Mutations in a nanobody designed against Sm D2

The target is small nuclear ribonucleoprotein Sm D2 from Neoptera.

Target sequence: MALTKPKSEMSSEELQAREEEEFNTGPLSVLTHSVKNNTQVLINCRNNKKLLGRVKAFDRHCNMVLENVKEMWTEEPRPGKGKKKSKPVNKDRFIPKMFLRGDSVVLVVRNPINPSSK

Starting nanobody, numbered sequentially along the chain: QVQLVETGGGLVQAGGSLRLSCAASGRTSGIVAMAWFRQAPGTEREFVALIFGNIDAEYADSVKGRFVISRDNDKNMAYLQMNSLKSEDTAIYYCGAKTDGYIDDYARPSEYDYWGQGTQVTVSS

Folding the sequences together gives this model.
Amino acid sequence: MALTKPKSEMSSEELQAREEEEFNTGPLSVLTHSVKNNTQVLINCRNNKKLLGRVKAFDRHCNMVLENVKEMWTEEPRPGKGKKKSKPVNKDRFIPKMFLRGDSVVLVVRNPINPSSK
Amino acid sequence: QVQLVETGGGLVQAGGSLRLSCAASGRTSGIVAMAWFRQAPGTEREFVALIFGNIDAEYADSVKGRFVISRDNDKNMAYLQMNSLKSEDTAIYYCGAKTDGYIDDYARPSEYDYWGQGTQVTVSS
Repeated sequence: MALTKPKSEMSSEELQAREEEEFNTGPLSVLTHSVKNNTQVLINCRNNKKLLGRVKAFDRHCNMVLENVKEMWTEEPRPGKGKKKSKPVNKDRFIPKMFLRGDSVVLVVRNPINPSSK
Repeated sequence: QVQLVETGGGLVQAGGSLRLSCAASGRTSGIVAMAWFRQAPGTEREFVALIFGNIDAEYADSVKGRFVISRDNDKNMAYLQMNSLKSEDTAIYYCGAKTDGYIDDYARPSEYDYWGQGTQVTVSS
């Protein structure tokens, strides 16, 4: 793997080829797989929300367009009057299509569970 | 705050082409989507096209295949290339911007946080 030629020394064809190789084999390959195979990924975000959805498009900075997204989070019981024993509440909502900034992404994983054919 | 300014409107013959530009200024790094809407007299503002970031686009069925939305990565600009124009395309065209992470219904004007003043497009037959 030809890893580290400075980008300032590359032709536009070399930059495109390197970018393609990085998307297919590098840490963003999970996003490439989702786009190519229309499969879900699970995304942990910095605001403690999780997103389960399909990647329609992405770039090298991990900016992405997601479709059919289940946004999931947990709300802690409000500390204060009368609620010290309440358990956290799991919440979710459906988002048909969204743009996610790459700087909001902590971790992206393939959905390890088979599609719900059951 | 974000300010949007449309340019490029004008008079054009049916079948012709026109390119609209939308310049964004202010706190533009938070913009996640830019869109074009249009409004003819006596109608409500109608969705035309949307681009998420600079990587994906959606179009109204009435313009699909004739209009192309794009965005310049470095210049805070969005463009609408309008080809094969028809008299029905006559309207004031407005640029809108969204500054948070998602849109529930991209065809709804209330989803967008900022608007330009609009630019007139007139298609003569």

All structures here are modeled, and every effect on binding is a prediction rather than a measurement.

1. I55V+E58L+I103P ranks far lower than the starting design. In the nanobody's CDR2, I55 rests against target A57, F58, M64, V65 and F99, while E58 forms salt bridges with target K56 and K97; I103 in CDR3 only grazes that same K97. Shrinking a hydrophobic contact and removing a charge could both hurt, but the mutant cannot be placed reliably on the target, so the cause stays open.

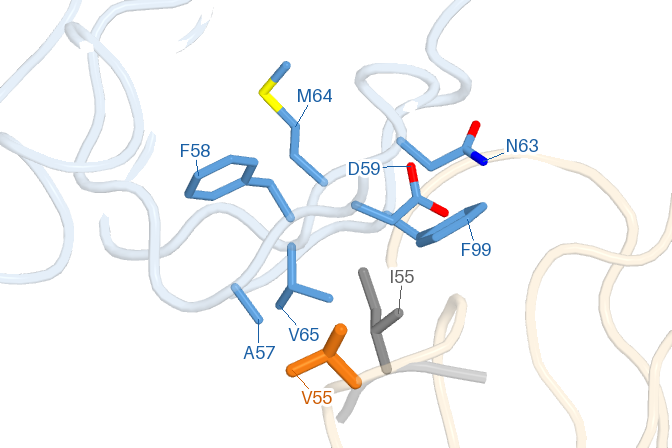
I55V laid onto the starting pose near target A57, F58, V65 and F99, with the old side chain gray, the new one orange and target residues blue. Only one of the repeated predictions is pictured each time, with dashes for its possible hydrogen bonds; a bond that most other predictions lack is treated as absent in the text.

2. V32W, in CDR1, is predicted to be tolerated, ranking about level with the start. Tryptophan lies against target F99 and R101 just as valine does, so the extra bulk appears to fit without adding much. The starting design remains the current lead.

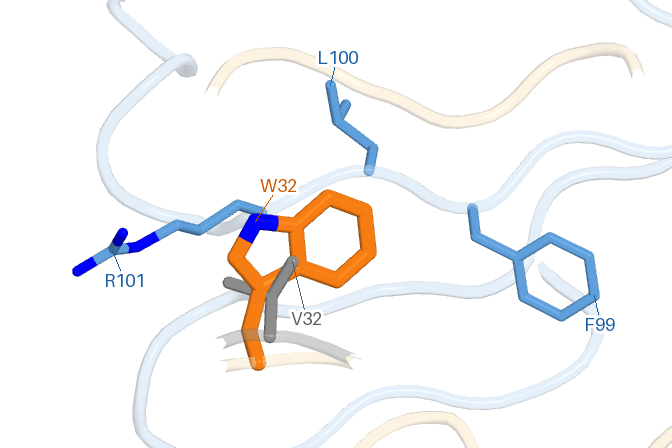
V32W beside target F99, L100 and R101, with the old binder laid onto the new pose.

3. For F52Y+E58Q+D104F, the predicted effect is strongly negative. F52 in CDR2 sits against target V65, K97 and F99, while D104 in CDR3 skims target R93, I95 and P96. A hydroxyl may suit the largely nonpolar surroundings of F52 poorly, and glutamine cannot replace the charge of E58, but no dependable complex emerges to check either idea.

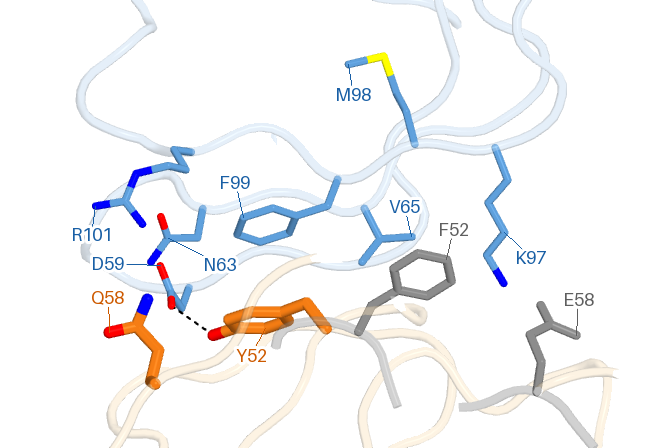
F52Y+E58Q with target residues including V65, K97 and F99.

4. G101D, in CDR3, leaves the ranking essentially unchanged and is not kept. Where glycine only brushes target F99, aspartate forms a backbone-to-backbone hydrogen bond with it, and binder I103 gains another with target K97. This pairing along a target strand brings no evident net benefit here.

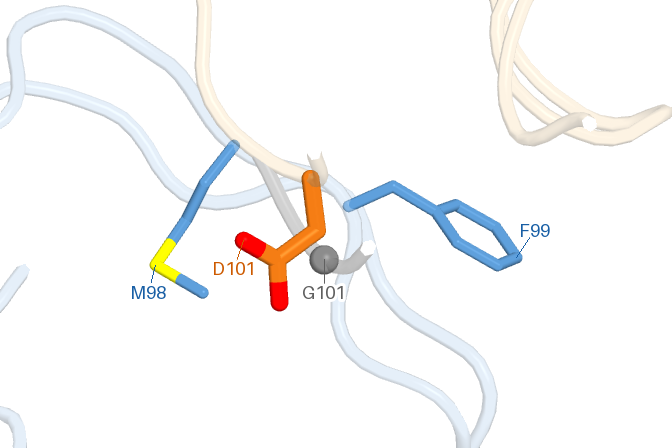
G101D next to target M98 and F99.

5. F52S+I55L+G101R is predicted to be severely damaging, and its binding mode is unresolved. Serine removes the aromatic ring that meets target V65 and F99, leucine reshapes the neighboring contact, and arginine adds bulk and charge to CDR3. Lost hydrophobic contact is a plausible cause, though no mutation is isolated.

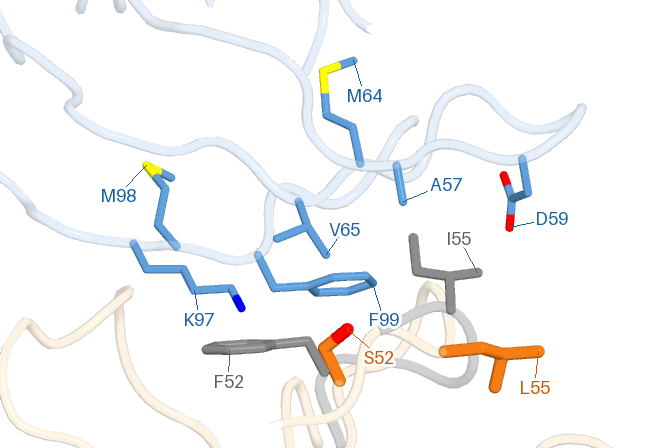
F52S+I55L laid onto the earlier pose, near target A57, V65, K97 and F99.

6. G101P ranks higher and becomes the current lead. The backbone bonds to target F99 and K97 seen with aspartate appear again. In CDR2, I55 gains contact with target D59 and D56 with target A57, while F52 and I55 leave target F99. Since aspartate makes the same backbone bonds without benefit, proline may help by stiffening the loop in this pose.

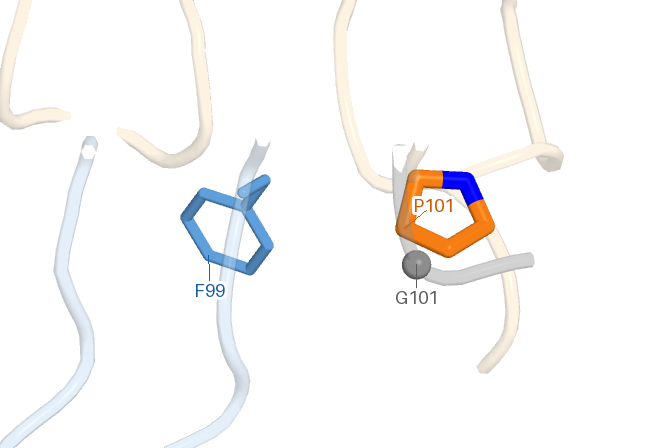
G101P beside target F99.

7. The predicted effect of V32F+E58D+D104T is positive, and all three mutations are carried forward. Binder F32 keeps the contact with target F99, which binder F52 and I55 also regain, and T104 lightly touches target P96. The shorter D58 still bridges to target K56 and K97 but no longer lies close to target E67. Relief of that repulsion may contribute, although the credit cannot be divided.

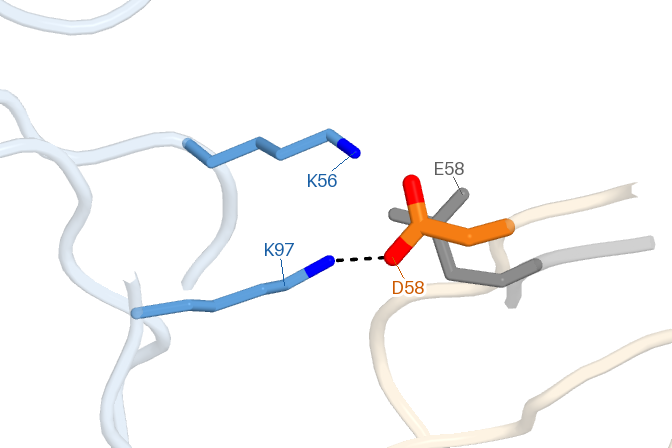
E58D with target K56 and K97.

8. D58N+Y102D ranks far below the current lead. Asparagine neutralizes a partner of target K56 and K97, while aspartate puts a charge where the CDR3 tyrosine covers target I95 and M98. Either loss could explain why the modeling finds no convincing complex.

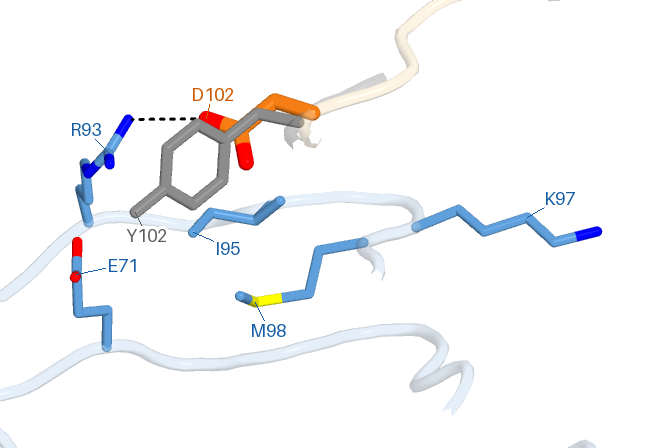
Y102D with target residues including R93, I95 and M98.

9. F32L+G53T+I55P has a strongly negative predicted effect, with no trustworthy placement. In the current lead all three positions adjoin target F99, G53 only marginally, and I55 also reaches target F58, D59, M64 and V65. Replacing a glycine and introducing a proline so close together may distort CDR2.

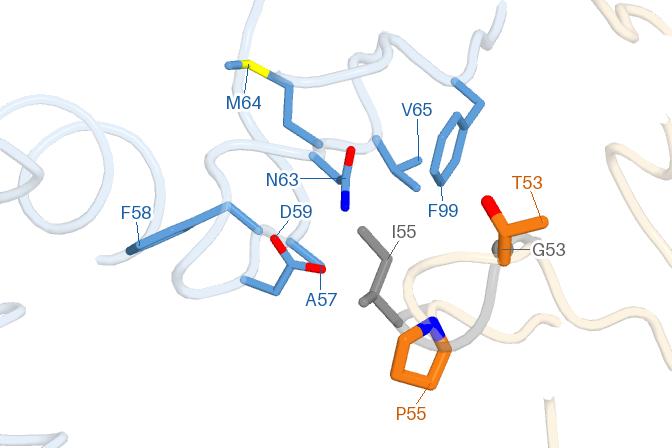
G53T+I55P laid onto the earlier pose, near target F58, M64, V65 and F99.

10. D56S+E111D ranks lower and is dropped. D56 in CDR2 forms salt bridges with target K56 and K97 and touches target A57 and V65; serine holds no lasting contact, and the binder shifts. Position 111 in CDR3 has no stable contact in either form, which points to the lost acid at 56 as the likelier cause.

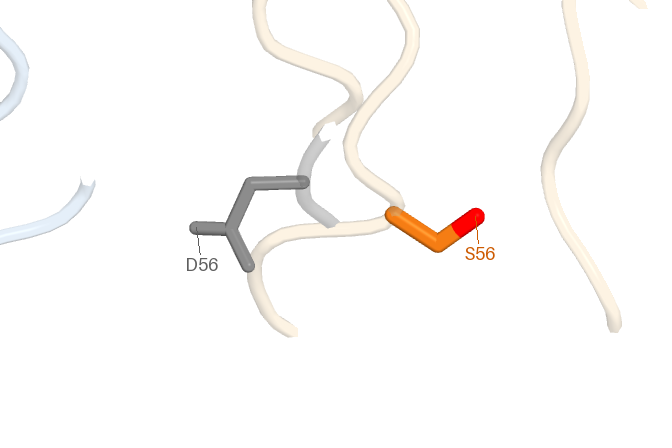
D56S with the old binder laid onto the new pose and no target residue near enough to draw.

11. D56E+P101L is predicted to be highly advantageous and becomes the current lead. The longer E56 retains the salt bridges to target K56 and K97 as the binder moves into a new pose. Whereas P101 pairs with the backbone of target F99, L101 pairs with that of target R101, makes a backbone hydrogen bond to target S104 and leans on target N47. Binder F52 trades target K97 and M98 for N63 and M64. The gain may come from this overall reseating, and neither mutation can claim it alone.

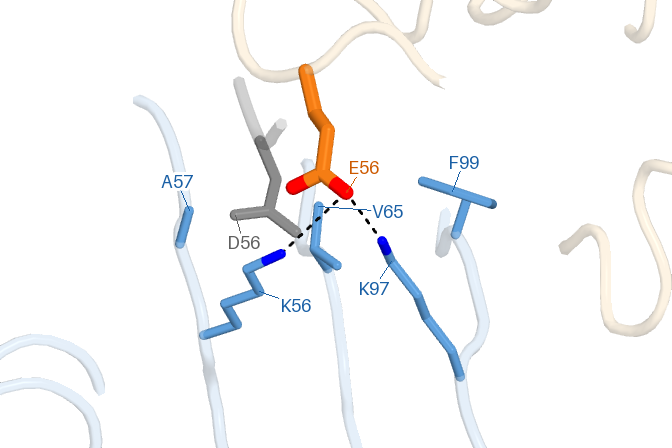
D56E among target K56, A57, V65, K97 and F99.

12. K98R+L101P ranks about the same as the current lead, which stays in place. Neither lysine nor arginine at CDR3 position 98 engages the target steadily. Proline preserves the backbone bond to target R101 and nestles against it and target S104, suggesting that this pairing does not strictly require leucine.

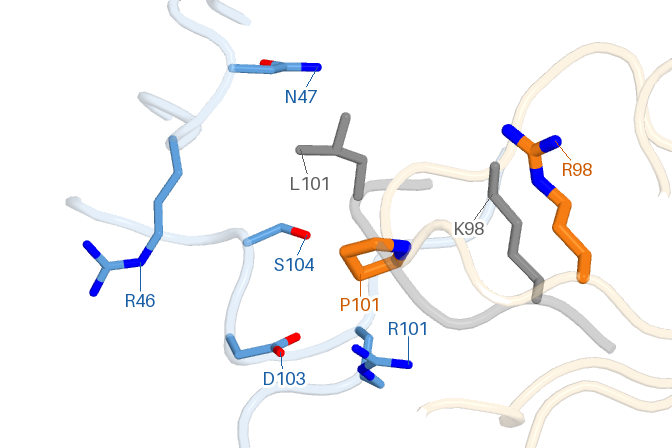
K98R+L101P with target residues including N47, R101 and S104.

13. Y102N alone is predicted to be very damaging. In the current lead, this tyrosine hydrogen-bonds to target N47 and E71 and lies against target L51, M98 and L100. Asparagine is polar but lacks the ring and the reach, which probably explains why the mutant has no well-defined binding mode.

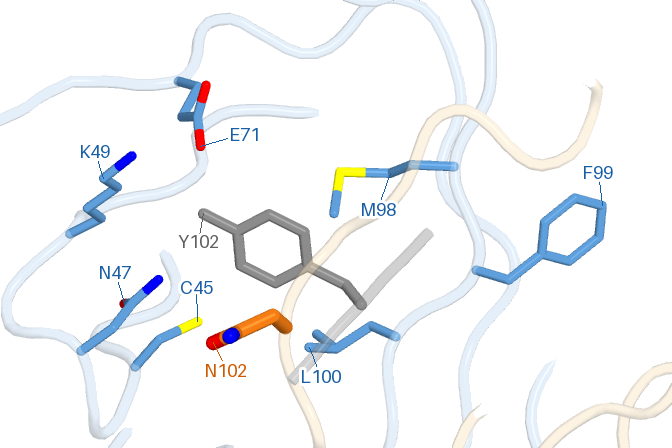
Y102N laid onto the earlier pose, near target N47, E71, M98 and L100.

14. L101P by itself ranks far lower. It removes the leucine that meets target N47, and no reliable complex shows whether the backbone bonds survive. The same mutation is tolerated alongside K98R, a difference the contacts do not explain, so proline here appears to depend on context.

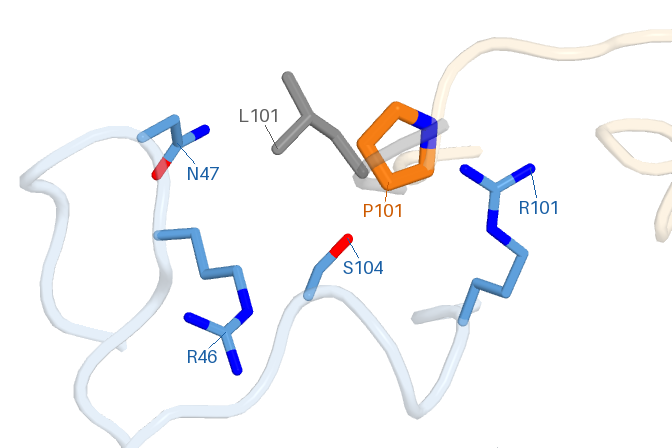
L101P with target R46, N47, R101 and S104.

15. With F32P+F52A+T104Y, the predicted effect is sharply negative and the placement uncertain. In the current lead, F32 contacts target R101, F52 spans target N63, M64, V65, F99 and L100, and T104 meets target I95 and M98. Alanine would give up much of that broad contact, but proline in CDR1 or crowding by tyrosine could also be responsible.

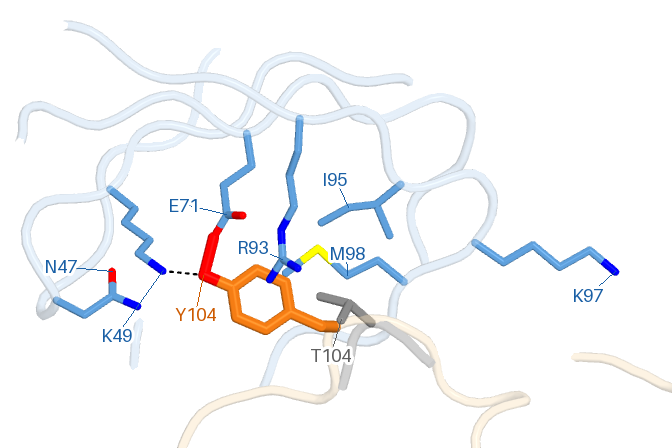
T104Y with target residues including R93, I95 and M98.

The best design overall is mutant 11, which ranks far higher than the start and has a confidently modeled interface. It carries V32F+D56E+E58D+G101L+D104T.

Final sequence: QVQLVETGGGLVQAGGSLRLSCAASGRTSGIFAMAWFRQAPGTEREFVALIFGNIEADYADSVKGRFVISRDNDKNMAYLQMNSLKSEDTAIYYCGAKTDLYITDYARPSEYDYWGQGTQVTVSS

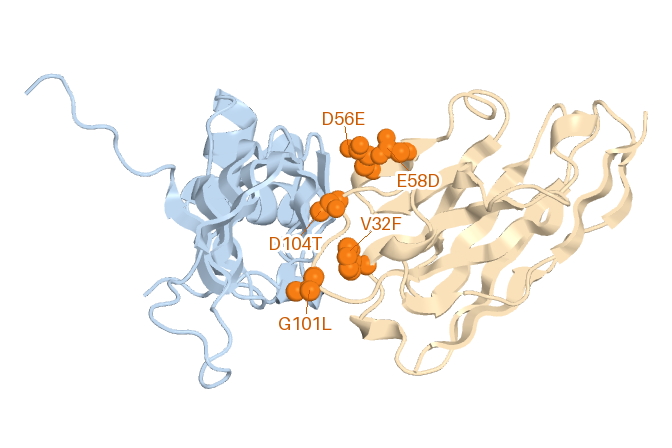
The whole final complex, with the target pale blue, the binder pale orange and side chains that differ from the start as orange spheres.

The predictions favor a CDR2 that combines hydrophobic and acidic side chains. Binder F52 and I55 together cover the target strands around A57, F58, V65 and F99, while acids at 56 and 58 face the target lysines: E56 reaches K56 and K97, and D58 reaches K97.

In CDR3, they favor backbone pairing of binder L101 and I103 with target R101 and F99, respectively. The best-supported side chain is Y102, whose ring and hydroxyl suit a mixed site formed by target L51, M98, L100, N47 and E71. Leucine is the safer choice at binder position 101 in the final pose, and threonine fits at 104. Position 32 in CDR1 accepts hydrophobic residues of several sizes.

The predictions argue against small polar residues at binder position 102 and against restoring P101 on its own. Neutralizing 56 or 58 and replacing F52 or I55 also look unfavorable, although that evidence comes entirely from mutants with several changes.